# Tuning a minibinder against a GXWXG protein

Our target is a GXWXG protein from Actinomycetes.

Target sequence: MEYEKAQLRFSELREEPDDVSAEELDEIWAALPTVRVEEIIGQWRGDVFNTGHTLNDQLRLIKWHGKTFVSPKEAKPLVCRDKSGQLYSNTALGKGEASLWMVEFRGETTATMVYDGQPIFDHFKKVDENTLFGIMNGKHIHDEGPFVYFALDRE

Starting binder: SKEEKIEAAEELLEAIEKLIEHNKKKSKKNPNFKGYGGFLYFSLAELEEMKEEVEEELEELDKQ

The predicted pose of the binder on its target:
């Protein structure tokens, strides 16, 4: 799959209300470039692809807004909205926060966020300068289906 | 501030209660659903423990 086609399919699949194919998401992932830790610093609004993973519903219930990467040792995976719409880092449900590393995934080395207190880590690839494609990996993430797939938009 | 801590704890408590109800419904519909430990894959026991911890924090804040 060509890079430009992968960008288009990524955008189209973000609009699908359900039944998004993990296999097509994996084809898109393979066509995207890796990204370095220094390239992803900033504030990111997130949403999930509708593949049916239970975590998608849970993120909605806790009002997940996105992620903020301040530095390699200060990454906030679970920025949520409170009742007044203010953003906060939900360290209780995240069991801490996270850090950023270059990690090998599927034969490629790319920026990866590692949670402080959970056996979970998120790999990123670059869709464009303001958009990341994320795949959550971890010890138990696959017990109930495919990976968790999400998008981040730079704010 | 004390007020900010109370508001954060109340928001967290509400989120935990919603997760408990959600995971109970998933368990009923899918007998293989385990709700493992880890990010948002908390077992019901872990969620209940977190609920108790937040309730204790709210009690301590109310005593101040």
């Amino acid at each position: 799959m060509e890079y430009e086609k992968a960008q288009l399919r990524f955008s189209e699949l973000r609009e699908e209300p359900d039944d998004v194919s993990a296999e097509e998401l994996d084809e898109i992932w393979a066509a995207l470039p890796t990204v370095r830790v220094e390239e992803i610093i900033g504030q990111w609004r997130g949403d999930v692809f509708n593949t049916g993973h239970t975590l998608n519903d849970q993120l909605r219930l806790i009002k997940w807004h996105g992620k903020t990467f301040v530095s390699p040792k200060e990454a906030k995976p679970l920025v949520c909205r409170d009742k007044s719409g203010q953003l906060y880092s939900n360290t209780a449900l995240g069991k801490g926060e996270a850090s950023l590393w270059m990690v090998e995934f599927r034969g490629e080395t790319t920026a990866t966020m590692v949670y402080d207190g959970q056996p979970i880590f998120d790999h990123f690839k670059k869709v464009d300068e303001n958009t990341l494609f994320g795949i959550m990996n971890g010890k138990h993430i696959h017990d109930e289906g495919p990976f968790v797939y999400f998008a981040l938009d730079r704010e | 501030s004390k007020e900010e801590k109370i508001e954060a704890a109340e928001e967290l408590l509400e989120a935990i209660e919603k997760l408990i109800e959600h995971n109970k419904k998933k368990s009923k519909k899918n007998p293989n659903f385990k709700g493992y430990g880890g990010f948002l894959y908390f077992s019901l026991a872990e969620l209940e423990e977190m609920k108790e911890e937040v309730e204790e924090e709210l009690e301590e804040l109310d005593k101040q």

Every structure and binding effect we discuss is a computed prediction, not an experimental measurement.

## 1. Positions 11 and 22

We begin in the binder's first helix, changing glutamate 11 to tryptophan and histidine 22 to serine. Glu11 forms a salt bridge with target Lys63, while His22 hydrogen-bonds to target Thr54 and rests against Leu61.

Here's what the pair is predicted to do: it lowers affinity. No reliable pose emerges, so we cannot assign blame. The starting design remains our reference, the best so far.

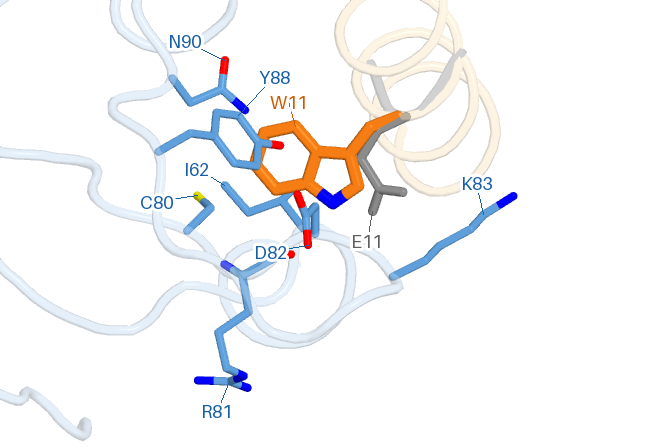
Glutamate 11 to tryptophan, overlaid on the earlier pose near target Asp82 and Tyr88, with the old side chain gray, the new orange and target residues blue. The close-ups each come from a single predicted structure, whose polar contacts are dashed; a bond that most other predictions lack is treated as absent in the text.

## 2. Position 42

Now take phenylalanine 42 to isoleucine, in the binder's loop. The ring lies against target Leu93 and Lys95.

This mutant is predicted to bind better, and becomes the reference. Isoleucine keeps both partners, and binder Leu40 gains target Ile120 and Met136. Perhaps the smaller side chain lets the loop settle.

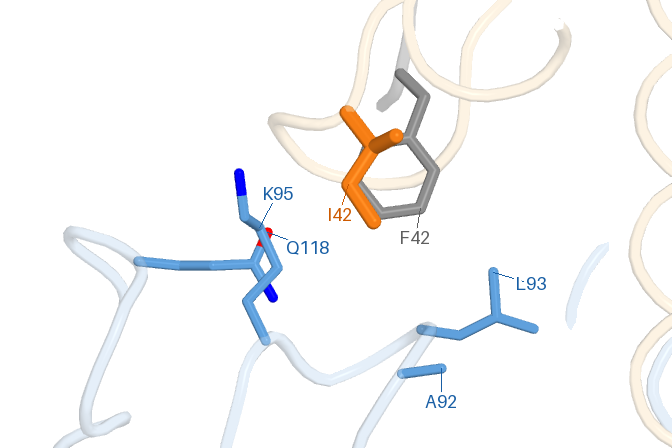
Phenylalanine 42 to isoleucine, beside target Leu93 and Lys95.

## 3. Positions 12, 22 and 39

We change leucine 12 to tryptophan, histidine 22 to isoleucine and phenylalanine 39 to histidine. On the target, Leu12 touches Ala92 and Leu93, His22 touches Asp57 and Leu61, and Phe39 sits among Leu55, Leu59, Ile62, Leu78 and Leu93.

With these applied, predicted binding weakens sharply, leaving no trustworthy pose. Polar histidine may suit that greasy pocket poorly, though any of the three could be responsible.

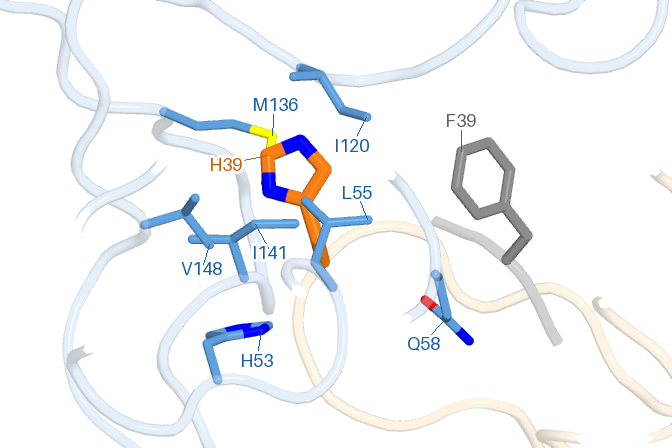
Phenylalanine 39 to histidine, overlaid on the earlier pose near target Leu55 and Gln58.

## 4. Positions 15, 22 and 25

Next come alanine 15 to aspartate, histidine 22 to phenylalanine and lysine 25 to glutamine. Ala15 touches target Ile62, His22 meets Asp57 and Leu61, and Lys25 has no lasting partner.

We expect this mutant to gain affinity, so all three changes enter the reference. Asp15 keeps Ile62, Gln25 stays free, and Phe22 adds target Thr54 and Gln58. That broader coverage is a plausible cause, although we haven't isolated it.

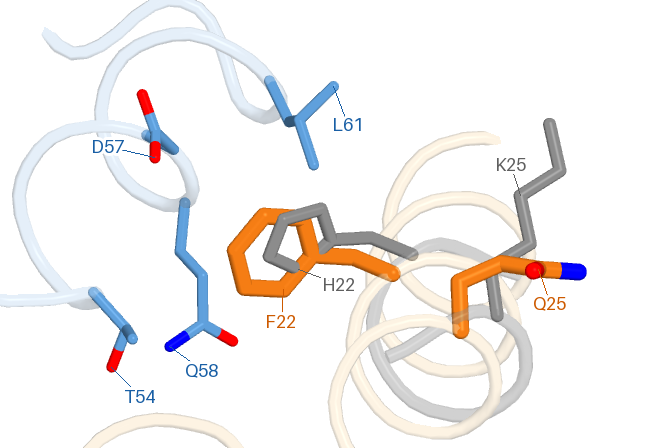
Histidine 22 to phenylalanine and lysine 25 to glutamine, with target Thr54, Asp57, Gln58 and Leu61.

## 5. Positions 11 and 15

Consider glutamate 11 to tryptophan with aspartate 15 to serine. Glu11 pairs with target Lys63 and touches Asp82; Asp15 meets target Ile62.

In the model, this behaves as the reference's equal, and we leave it aside. Ser15 only grazes the target, while Trp11 spreads over target Lys63, Asp82, Lys83 and Tyr88, perhaps compensating for the lost salt bridge. Since tryptophan fits here, suspicion for our first mutant shifts toward Ser22.

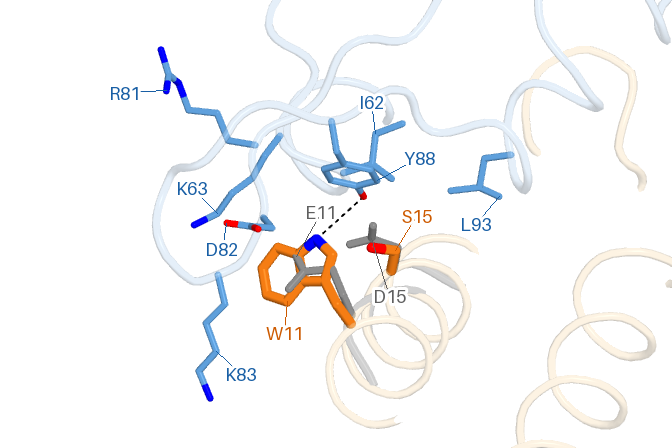
Glutamate 11 to tryptophan and aspartate 15 to serine, near target Ile62, Lys63 and Tyr88.

## 6. Positions 19, 36 and 40

We try leucine 19 to phenylalanine, tyrosine 36 to phenylalanine and leucine 40 to lysine. On the target, Leu19 contacts Gln58, Ile62 and Leu93, Tyr36 contacts Ile141, and Leu40 nestles among Leu55, Gln118, Ile120 and Met136.

Here's what the model makes of them: affinity falls steeply. No dependable pose remains. Burying lysine's charge among hydrophobic residues could be costly, as could crowding at position 19.

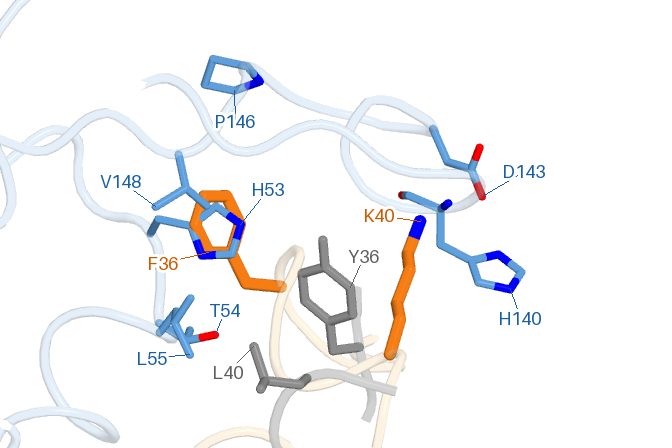
Leucine 40 to lysine and tyrosine 36 to phenylalanine, overlaid on the earlier pose near target His53, Leu55 and His140.

## 7. Positions 23 and 41

Now it's asparagine 23 to histidine and tyrosine 41 to glycine. Asn23 hydrogen-bonds to target Gln58. Tyr41 lies on target Pro119, Ile120 and His140, with a backbone hydrogen bond to Gln118.

This mutant is expected to bind about as well, so the reference stands. Both new residues hardly reach the target, but binder Leu40 picks up the Gln118 bond and touches target Leu78, which may compensate.

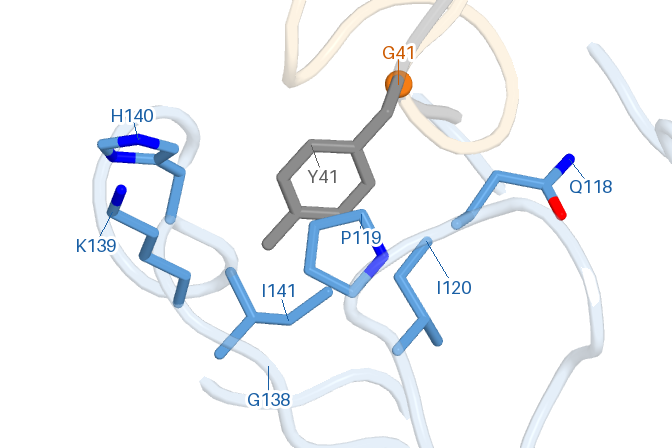
Tyrosine 41 to glycine, beside target Gln118, Pro119, Ile120 and His140.

## 8. Position 18

Take lysine 18 to alanine. This helix residue leans on target Leu61, near the like charge of Lys63.

With alanine in place, predicted binding should stay much the same, and we keep lysine. The Leu61 contact survives and the repulsion goes, suggesting that neither the long chain nor its charge matters much.

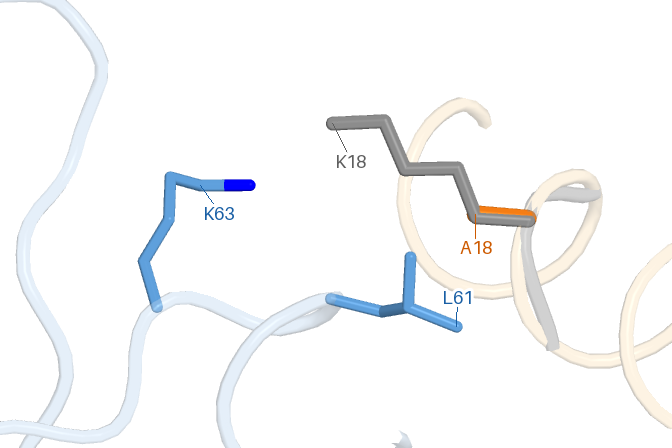
Lysine 18 to alanine, near target Leu61 and Lys63.

## 9. Positions 42 and 50

We change isoleucine 42 to phenylalanine and, in the second helix, methionine 50 to lysine. Ile42 touches target Leu93 and Lys95; Met50 brushes Ala92 and Leu93.

We expect this mutant to lose affinity. Phe42 keeps its partners, but binder Leu40 loses target Met136 and binder Phe39 loses Leu93. That fits isoleucine seating the loop better, though Lys50, which only skims Ala92, may contribute.

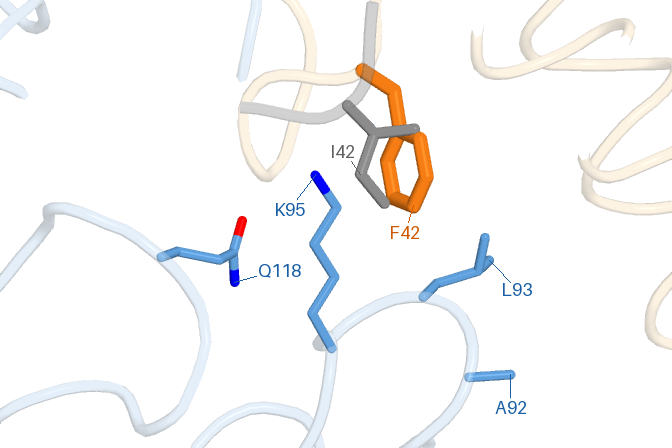
Isoleucine 42 to phenylalanine, beside target Leu93 and Lys95.

## 10. Position 15

Next is aspartate 15 to phenylalanine, where the binder's helix faces target Ile62.

In the model, this behaves as a badly compromised binder, without a credible pose. Alanine, aspartate and serine have all been accommodated here, so the ring is probably too large.

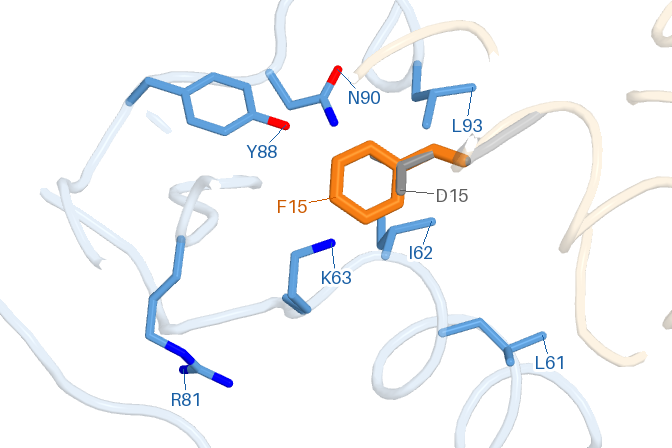
Aspartate 15 to phenylalanine, overlaid on the earlier pose near target Ile62, Lys63 and Tyr88.

## 11. Positions 16 and 37

Consider isoleucine 16 to leucine and glycine 37 to asparagine. Ile16 grazes target Leu93, and Gly37, in the loop, has no steady partner.

Here's what they are predicted to do: they raise affinity, giving us a new reference. Neither position gains a contact, though binder Glu11 regains target Tyr88. The contacts don't really explain the improvement.

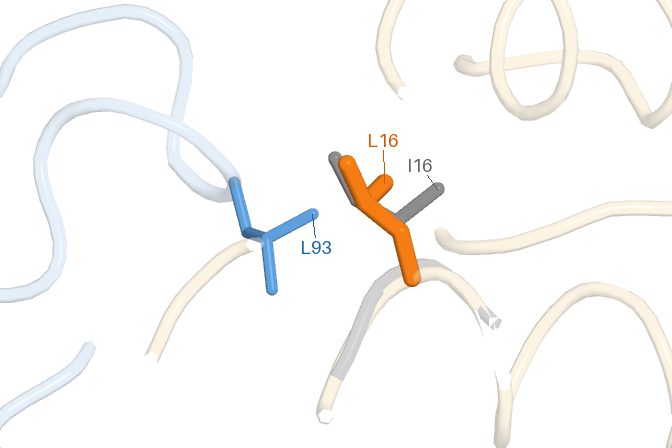
Isoleucine 16 to leucine, near target Leu93.

## 12. Positions 15, 26 and 34

We try aspartate 15 to leucine, lysine 26 to arginine and lysine 34 to methionine. Asp15 meets target Ile62, Lys26 hydrogen-bonds to target Thr54, and Lys34 is unengaged.

This mutant is predicted to bind less well. Arg26 loses the hydrogen bond, and Met34 stays free. Leu15 reaches target Leu93, but binder Leu12 loses it, and binder Glu11 leaves target Lys63 and Tyr88. Bulk at 15 may be nudging the helix aside.

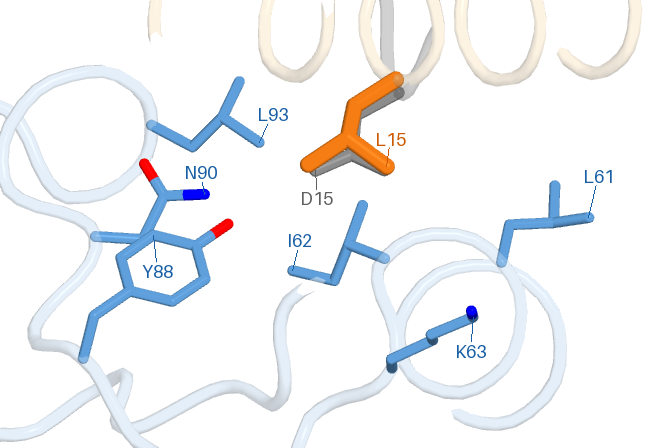
Aspartate 15 to leucine, near target Ile62 and Leu93.

## 13. Positions 11 and 35

Now we make glutamate 11 to threonine and glycine 35 to lysine. Glu11 engages target Lys63, Asp82, Tyr88 and the Lys83 backbone; Gly35 brushes target Glu144.

With both applied, modelled binding should hold roughly steady, so we adopt neither. Thr11 retains only Asp82 and Tyr88, and Lys35 finds no partner. The salt bridge looks dispensable.

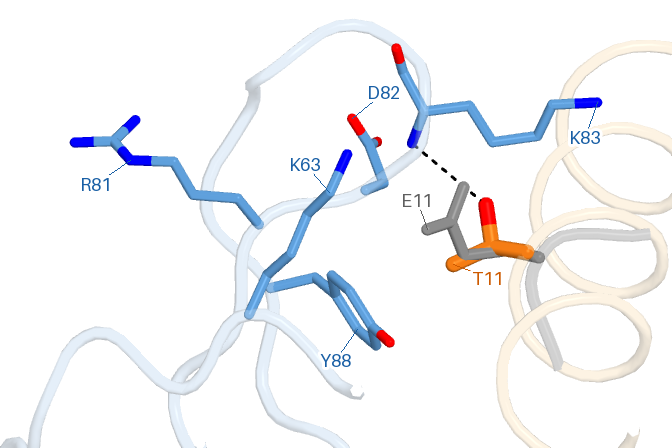
Glutamate 11 to threonine, near target Lys63, Asp82 and Tyr88.

## 14. Position 11

What about glutamate 11 to threonine alone, at that same site beside target Lys63?

We expect it to keep about the reference's affinity, and glutamate stays. Threonine again rests on target Asp82 and Tyr88, so Lys35 apparently wasn't masking a penalty.

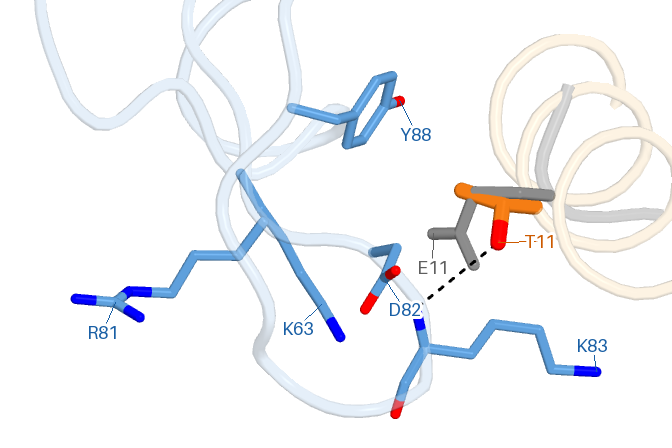
Glutamate 11 to threonine, with target Lys63, Asp82, Lys83 and Tyr88.

## 15. Positions 14, 18 and 54

We combine glutamate 14 to aspartate, lysine 18 to alanine and valine 54 to threonine. Glu14 skims target Lys83, Lys18 leans on target Leu61, and binder Val54 makes no steady contact.

In the model, this behaves much like the reference, which we retain. Ala18 keeps Leu61, and binder Asp14 and Glu11 both form salt bridges with Lys83. Such pairs may earn little if they remain exposed to water.

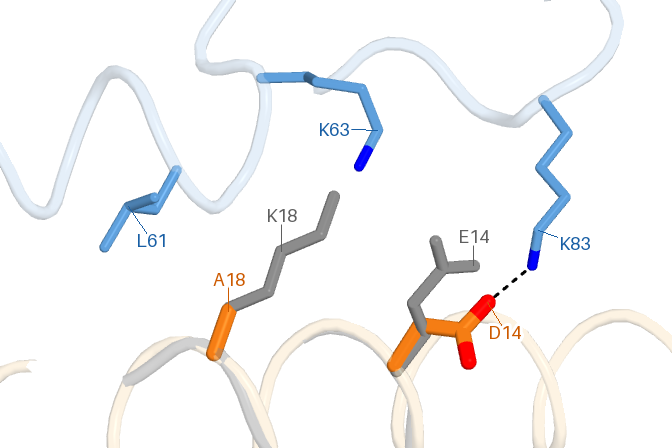
Lysine 18 to alanine and glutamate 14 to aspartate, with target Leu61, Lys63 and Lys83.

## 16. Positions 15 and 40

Take aspartate 15 to isoleucine with leucine 40 to tyrosine. Asp15 faces target Ile62, and Leu40 occupies the pocket of Leu55, Ile120 and Met136.

Here's the predicted effect: affinity drops sharply. Yet Tyr40 adds target Leu78 and a hydrogen bond to target Tyr115. Ile15 keeps Ile62, but binder Glu11 and Leu12 lose the same contacts as with Leu15. Crowding at 15 is again a suspect, though we can't clear the tyrosine.

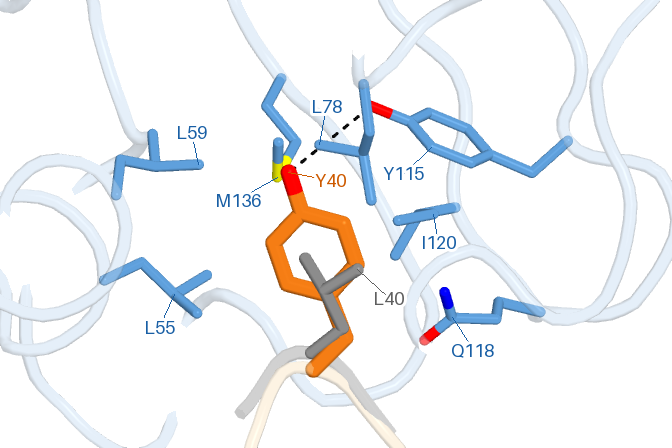
Leucine 40 to tyrosine, among target Leu55, Leu78, Tyr115 and Met136.

## 17. Position 50

Now comes methionine 50 to valine. Met50 lightly touches target Ala92, Leu93 and Lys95.

This mutant is predicted to bind far less well. Valine contacts only Ala92, while binder Leu12 loses that residue and binder Glu11 leaves target Lys63 and Tyr88. Methionine's long nonpolar chain may help position the helices, a job that short, branched valine could do poorly.

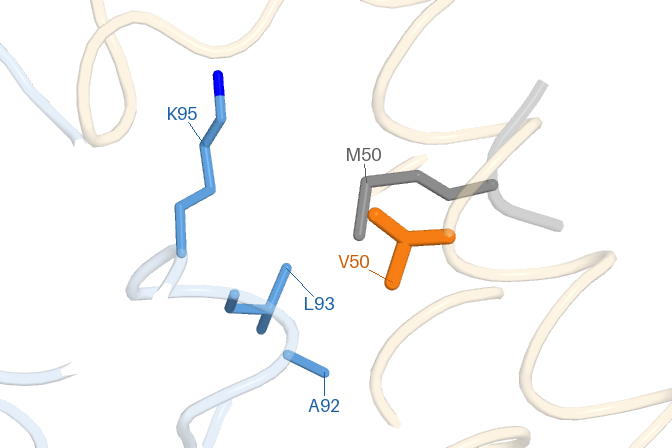
Methionine 50 to valine, near target Ala92, Leu93 and Lys95.

## 18. Positions 38 and 40

We change glycine 38 to proline and leucine 40 to isoleucine. Gly38's backbone hydrogen-bonds to target Gln58, and Leu40 sits against target Leu55, Ile120 and Met136.

With these applied, predicted binding weakens greatly. Pro38 loses the bond and lands on target Leu55, Leu59 and Leu78, while Ile40 leaves the pocket for target Ile141. Rigid proline may be reshaping the loop, but the changes aren't tested separately.

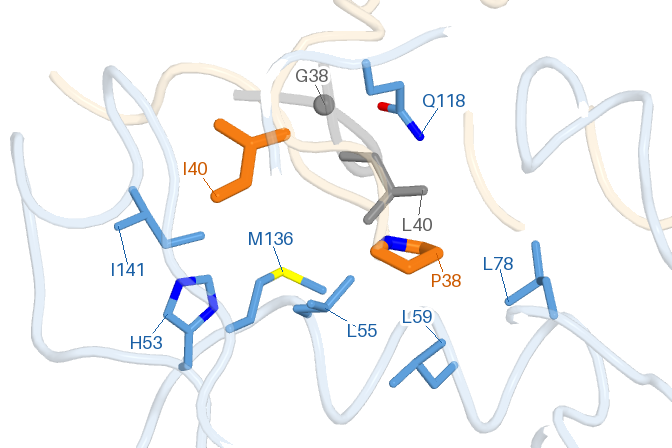
Leucine 40 to isoleucine and glycine 38 to proline, with target Leu55, Leu78, Met136 and Ile141.

## What this target wants

Our best design is mutant 11, predicted to bind far better than the start. It carries Asp15, Leu16, Phe22, Gln25, Asn37 and Ile42.

Final binder: SKEEKIEAAEELLEDLEKLIEFNKQKSKKNPNFKGYNGFLYISLAELEEMKEEVEEELEELDKQ

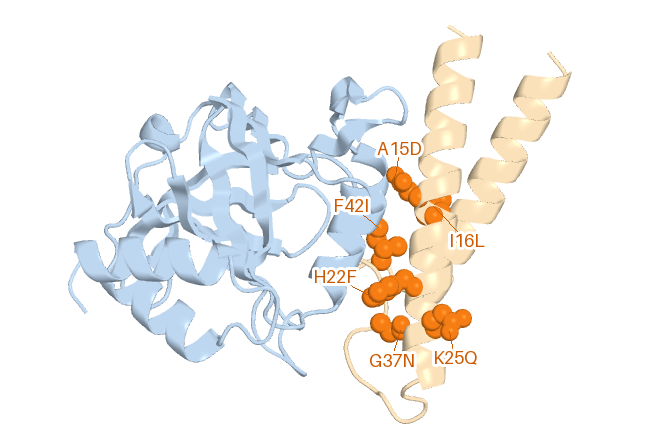
The final complex, with the target pale blue, the binder pale orange and side chains that differ from the start as orange spheres.

The predictions favor a largely hydrophobic interface, carried by the binder's first helix and loop. On the helix, they favor Leu12 and Leu19 against target Leu93, a small residue at 15 facing Ile62, and phenylalanine at 22 across Thr54, Gln58 and Leu61. In the loop, they favor flexible Gly38, Phe39 and Leu40 in the hydrophobic pocket around target Leu55, and isoleucine over phenylalanine at 42. Met50 is worth keeping despite its light touch. Of these preferences, only those at 15, 42 and 50 have support from single changes.

Binder positions 11, 14 and 18 look forgiving, and extra salt bridges there bring no predicted gain. The predictions argue against bulk at 15 and valine at 50 and, more tentatively, against proline at 38 or polar replacements at 39 and 40.